# Design review: a nanobody against the helix and strand of a host attachment protein

The target is a host attachment protein from Rhodobacterales; the sequence below may be only one domain of it.

Target sequence: MKTLRTLYLLASEEDFRLLRTDEPQLKVLAHRKADDFADVAYRYPSEQSHNHGGPGAPGFDTGATANKTEQERIRFARHIVETLQDEWSTGNHDRIVIAAGPKLLGQLRDEMPAGLHAHVAAELHKDLMKIPLHDLSAHFADVSVSATGP

The site is a helix that runs on into a strand. The helix supplies R109, D110 and A114 to H119, with M112 and P113 in a break along it. The loop residues V120 and A121 lead into the strand A122 to L124, followed by H125 and K126. D142, V143 and the chain end around T148 and P150 lie alongside. The surface is mixed: small greasy patches at A114 and A118, exposed backbone, two histidines, and charges of both signs.

The binder is a nanobody, numbered sequentially along the chain shown rather than by an antibody scheme.

Starting design: QVQLQESGGGLVQAGGSLRLSCAASGGTSSIRLMAWFRQAPGKAREFAAGIYTGSGRTDYEDSVKGRFTISRDNAKNTMYLQMNSLKPEDTAVYYCAAIKRTSVPGTDISVNINYWGKGTQVTVSS

In the starting model, binder residues L33, F37, F47 and I99 cover A114, A118 and their neighbors, CDR2 reaches the backbone around M112, and CDR3 runs beside the strand. Everything here, structures and outcomes alike, is computed; no effect described has been tested at the bench.

## CDR3 beside R109 and L124

The first mutant carries one swap, R101→K, in CDR3. R101 lies against the target's R109, although both are positively charged. Mutant R101→K; the target binding is predicted to be preserved, and the starting design stays the current lead. K101 still sits near R109 but now forms a salt bridge with the target's E123. Positive charge is kept, which probably explains the small effect.

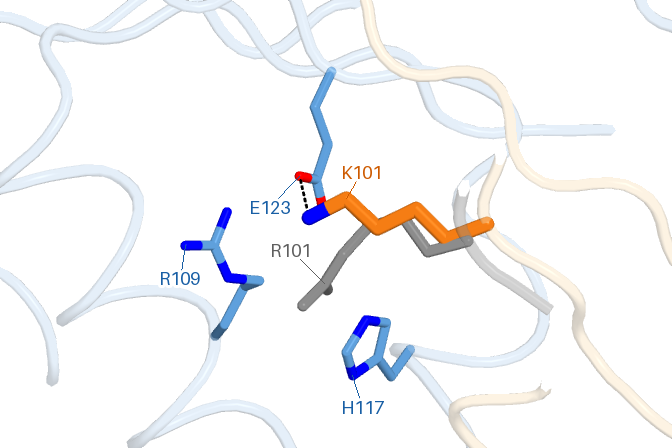
R101→K beside target residues R109, H117 and E123, with the old side chain gray, the new one orange and the target blue. Each close-up shows one of several predicted models, with close polar atoms joined by dashes; a bond that most other predictions lack is treated as absent in the text.

The next swap is I109→R, also in CDR3. I109 makes only light contact with E123, L124, D142 and V143 of the target. Honestly, the I109→R mutant looks like a step backward, and a large one, in the predictions; the lead is unchanged. The model finds no reliable placement for it, so there are no new contacts to read. A likely reason is that a long charged chain fits poorly beside L124 and V143, even with acidic E123 and D142 close by.

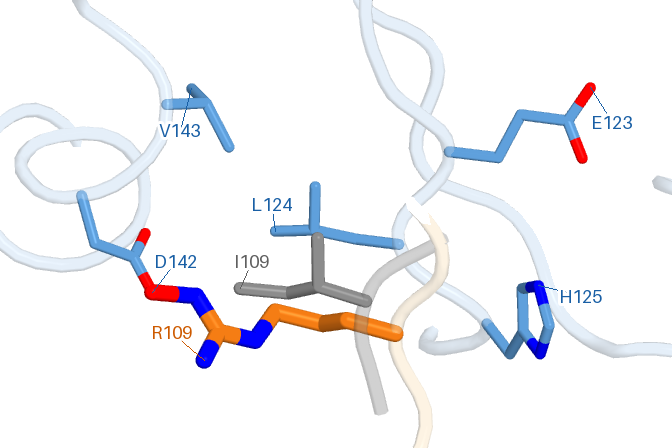
I109→R near target residues E123, L124, H125, D142 and V143.

## CDR2 over the helix

Two CDR2 swaps come together here: Y52→K and R57→P. Y52 presses against A114 and H117, and hydrogen-bonds to H117 and to the backbone of M112. R57 hydrogen-bonds to the backbone of D110 and M112. When Y52→K and R57→P are modeled together, the complex with the target is predicted to be stabilized, and this mutant becomes the current lead. K52 bonds to the backbone of R109 and M112 and still rests on A114, while P57 has no steady contact. Elsewhere, D108 gains a salt bridge with K126, and I99 loses its contact with A118. Lysine's long chain may suit the exposed backbone, but the two swaps can't be credited separately.

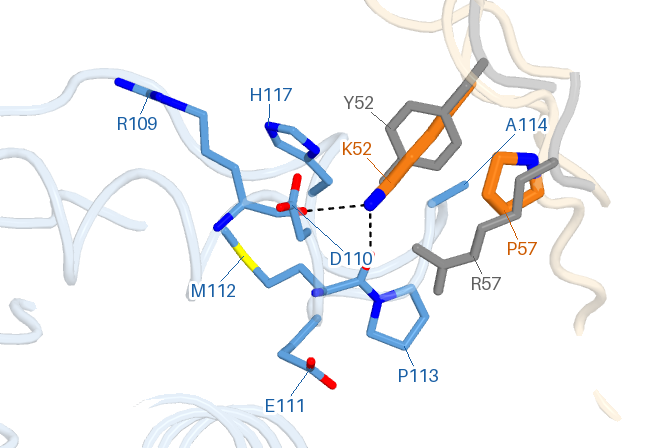
Y52→K and R57→P over target residues R109 to A114 and H117.

The next mutant swaps G50→I, at the base of CDR2. G50 has no side chain and only grazes A114. Per the modelling run, G50→I appears to compromise binding severely, so the lead stands. No trustworthy pose comes back. The probable reason is size: a branched side chain needs room where glycine needs almost none.

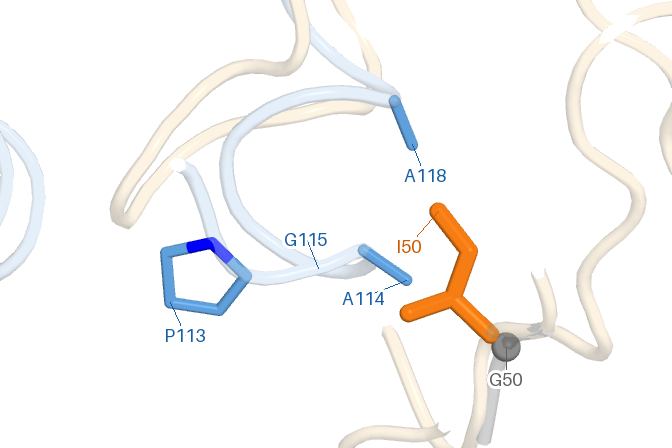
G50→I laid onto the earlier design's pose, near target residues P113, A114, G115 and A118.

## CDR2 and CDR3 together

This mutant pairs K52→Y, which restores the starting residue, with N112→D in CDR3. K52 holds the backbone of R109 and M112 and touches A114. N112 lies against V120 and A121, its side chain bonded to the backbone of V120 and its own backbone paired with A121. The K52→Y, N112→D variant is built from the current lead. Toward the target, it is predicted to be the weaker binder by a wide margin, and it is dropped. The model gives no dependable position for either residue. With two swaps at once, the loss can't be assigned to one of them.

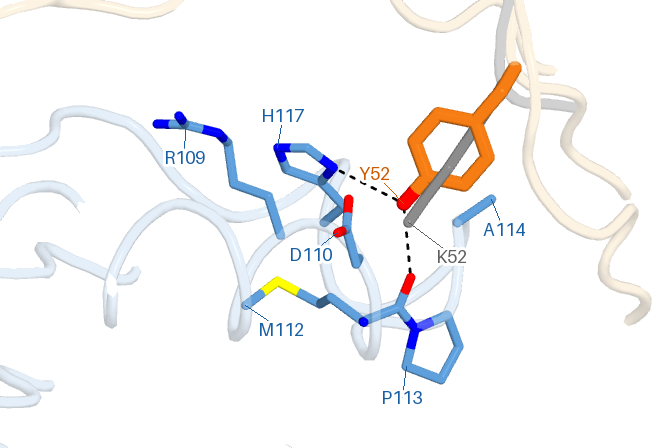
K52→Y near target residues R109, D110, M112, P113, A114 and H117.

The next pair is D108→T and N112→D, both in CDR3. D108 pairs backbone to backbone with H125, and its side chain lies on K126 in a salt bridge. N112 has the V120 and A121 contacts just described. On the matter of D108→T with N112→D, predicted binding suffers badly, and the lead is kept. Again no believable pose emerges. One swap removes a charge and the other adds one, and this mutant alone can't say which matters.

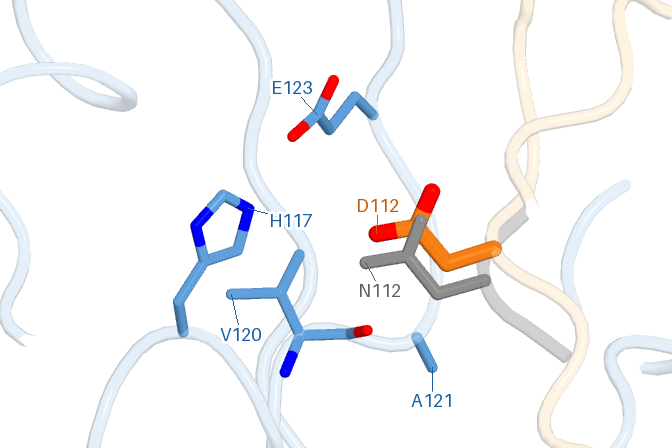
N112→D near target residues H117, V120, A121 and E123.

Next come I51→L in CDR2 and S110→I in CDR3. I51 only brushes A114. S110 pairs its backbone with E123 and hydrogen-bonds to H125. Mutant I51→L, S110→I; the target binding is predicted to be preserved, and the lead doesn't change. L51 still only brushes A114. I110 keeps the backbone pairing and trades its bond to H125 for greasy contact with the same residue. That trade may be roughly even, though small shifts at K52, D59, I99 and I109 blur the picture.

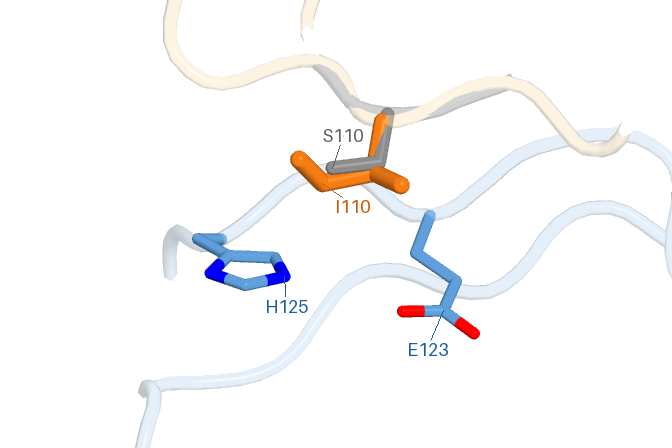
S110→I near target residues E123 and H125.

## Position 114, facing A118

The swap is N114→Y, near the end of CDR3. In the current lead, N114 touches only P150. Honestly, the N114→Y mutant looks like an improvement in the predictions, and it becomes the current lead. Y114 lies over A118 and hydrogen-bonds to the backbone of A118 and V120. F47 also gains contact with A118, while F37 lets go of H119. The likely reason is that tyrosine offers both a broad ring for the greasy patch and a polar group for the backbone.

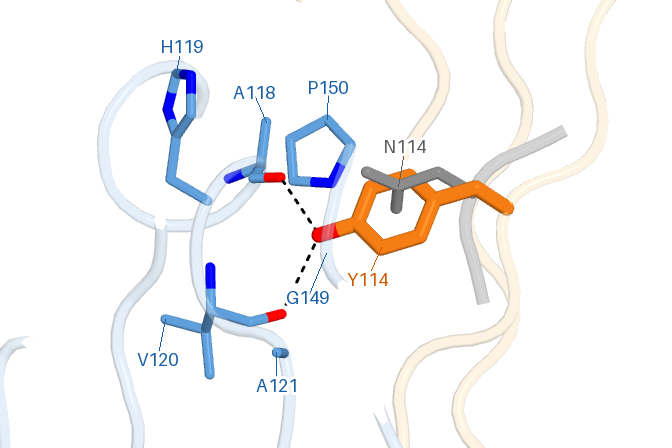
N114→Y near target residues A118, H119, V120, A121, G149 and P150.

The following mutant places arginine at two positions: K52→R and Y114→R. K52 bonds to the backbone of R109 and M112 and rests on A114; Y114 has the A118 and V120 contacts just gained. When K52→R and Y114→R are modeled together, the complex with the target is predicted to be strongly destabilized, and the lead holds. R52 keeps the M112 backbone bond and adds one to H117, but loses R109 and A114. R114 keeps only its bond to the backbone of A118, and F47 comes off A118. Loss of the aromatic ring is a plausible factor, but the share of each swap is unknown.

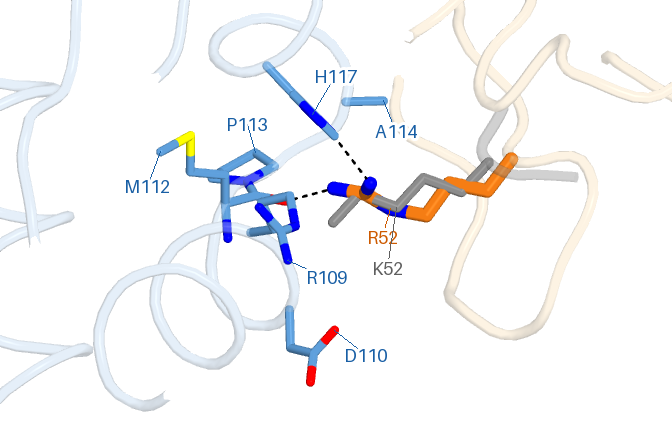
K52→R near target residues R109, D110, M112, P113, A114 and H117.

## CDR3 along the strand

Two neighbors change together: V111→Y and N112→W. V111 barely meets A121 and A122, while N112 has its usual bonds and contacts at V120 and A121. Per the modelling run, V111→Y with N112→W appears to be neutral, and the lead is retained. Y111 now reaches A122, V143 and S144, with bonds to the backbone of D142 and S144. W112 spreads over H117 and V120 to E123, and hydrogen-bonds to E123. So much added contact without a predicted gain is not explained by the contacts themselves.

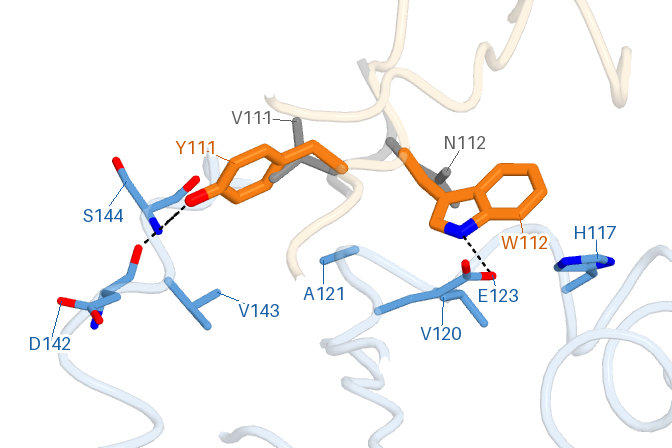
V111→Y and N112→W near target residues H117, V120, A121, E123, D142, V143 and S144.

The next mutant has D108→T on its own. D108 pairs its backbone with H125 and reaches K126 through a salt bridge. The D108→T variant is built from the current lead. Toward the target, it is predicted to be neither stronger nor weaker, so the lead stays. T108 keeps the backbone pairing and leans on H125, but gives up K126. That salt bridge therefore seems to be worth little, and D108→T alone is unlikely to account for the earlier loss alongside N112→D.

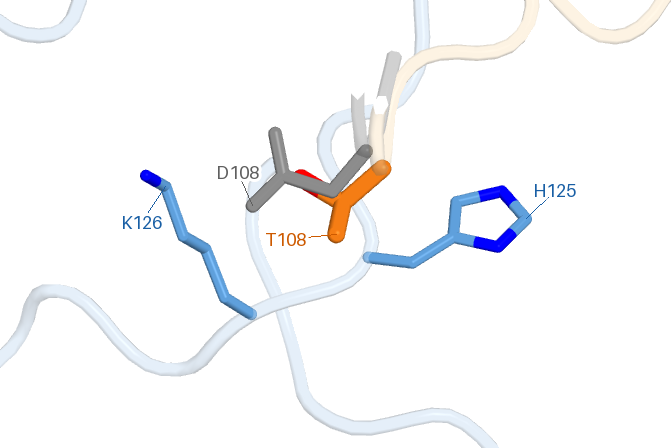
D108→T near target residues H125 and K126.

## A118 and the V120 loop

Position 114 changes again, this time by Y114→S. Y114 covers A118 and bonds to the backbone of A118 and V120. On the matter of Y114→S, predicted binding suffers, plainly though not drastically, and the lead remains. S114 does little more than graze T148, and F47 loses A118. Serine is probably too small to replace the ring's coverage or its reach.

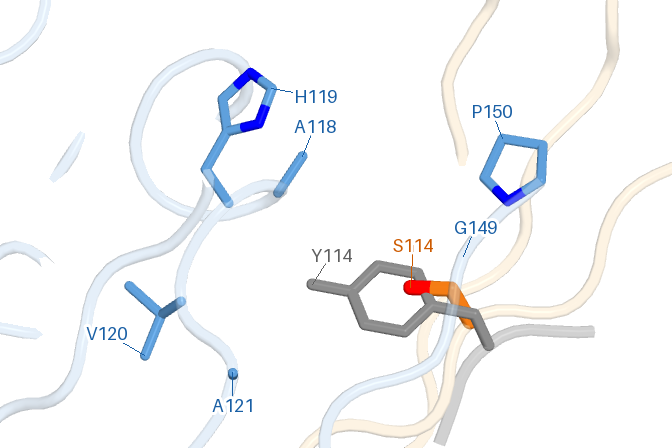
Y114→S near target residues A118, H119, V120, A121, G149 and P150.

N112→D now appears alone. N112 bonds to the backbone of V120, lies on V120 and A121, and pairs its backbone with A121. Mutant N112→D; the target binding is predicted to be sharply diminished, and the lead is unchanged. No reliable pose is returned. The swap is enough by itself to produce a large predicted loss, possibly because it brings negative charge near the target's E123.

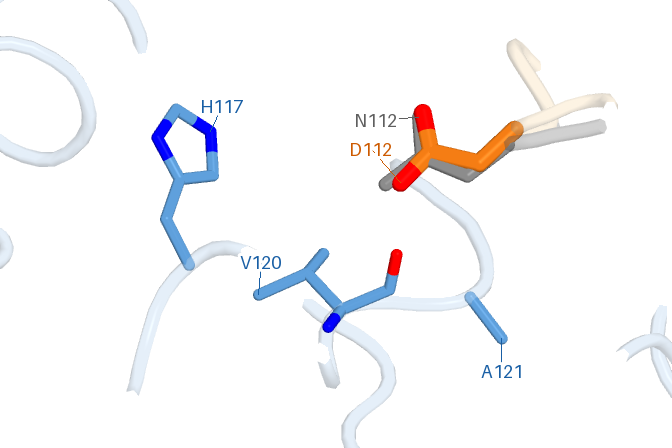
N112→D near target residues H117, V120 and A121.

The same position then takes N112→Y, replacing the same N112 contacts with V120 and A121. Honestly, the N112→Y mutant looks like an improvement in the predictions, and it becomes the current lead. Y112 hydrogen-bonds to H117 and E123, lies against both as well as V120 and A121, and keeps the backbone pairing with A121. A large, uncharged side chain with a polar end plausibly suits this mixed patch.

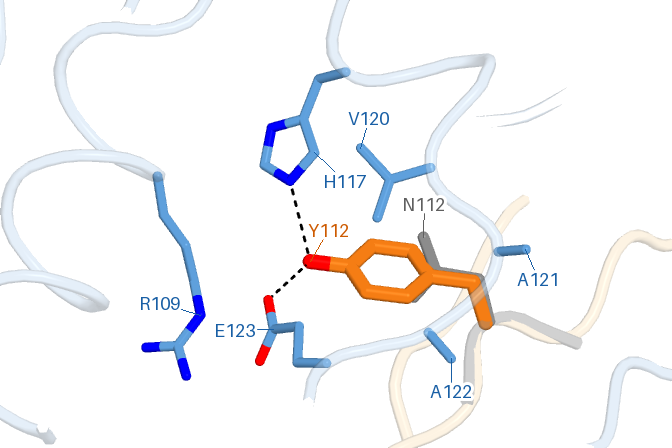
N112→Y near target residues R109, H117, V120, A121, A122 and E123.

## I109 and S110 beside the strand

This mutant combines I109→L and S110→T. I109 rests on D142; S110 pairs its backbone with E123 and hydrogen-bonds to H125. When I109→L and S110→T are modeled together, the complex with the target is predicted to be unaffected, and the lead stays as it is. L109 touches L124 and V143 as well as D142, and T110 keeps both of S110's bonds, while I99 loses A118. Both swaps are conservative in character, which probably explains the level result.

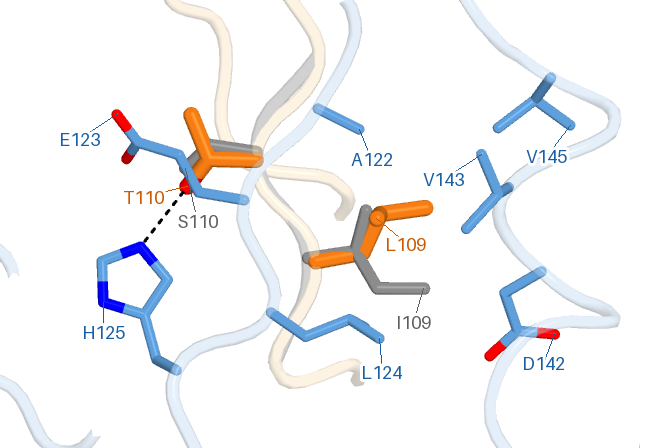
I109→L and S110→T near target residues A122 to H125, D142, V143 and V145.

## The design that stands

The best design overall is the N112→Y mutant, which also carries Y52→K, R57→P and N114→Y. It is predicted to be far better than the starting design, with a confidently modelled interface.

Final design: QVQLQESGGGLVQAGGSLRLSCAASGGTSSIRLMAWFRQAPGKAREFAAGIKTGSGPTDYEDSVKGRFTISRDNAKNTMYLQMNSLKPEDTAVYYCAAIKRTSVPGTDISVYIYYWGKGTQVTVSS

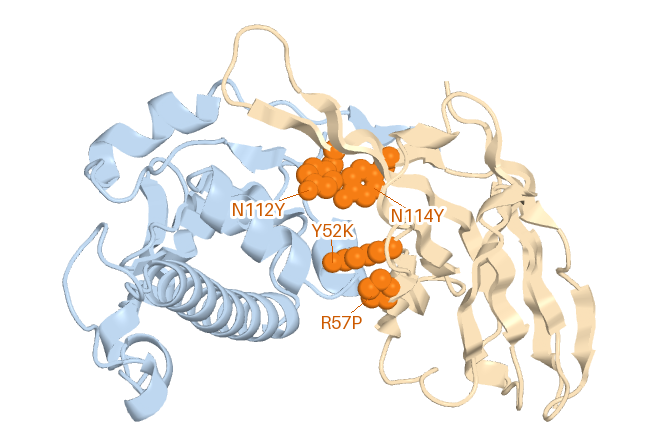
The whole final complex, with the target pale blue, the binder pale orange and the side chains that differ from the start shown as orange spheres.

## What this target wants from a binder

The predictions favor aromatic side chains with a polar end at the two CDR3 positions facing the helix end and the loop after it. At 112, tyrosine spans H117, V120, A121 and E123. Aspartate should be avoided there; tryptophan, tried only alongside V111→Y, comes out level with asparagine. At 114, tyrosine covers A118 and holds nearby backbone. Serine is predicted to be weaker, and arginine fares badly in a mutant that also changes K52.

In CDR2, lysine at 52 with proline at 57 is favored as a pair. Returning 52 to tyrosine or trying arginine there was modelled only alongside other swaps, so the case for lysine itself is suggestive. Position 50 should stay glycine, since isoleucine is predicted to cost a great deal.

Position 109 favors a greasy side chain and not arginine. Positions 101, 108 and 110 look forgiving: lysine serves for arginine at 101, threonine for aspartate at 108, and threonine or isoleucine for serine at 110, the last two judged only in pairs. L33, F37, F47 and I99 supply greasy cover over A114 and A118; they were never swapped, so keeping them is the cautious choice.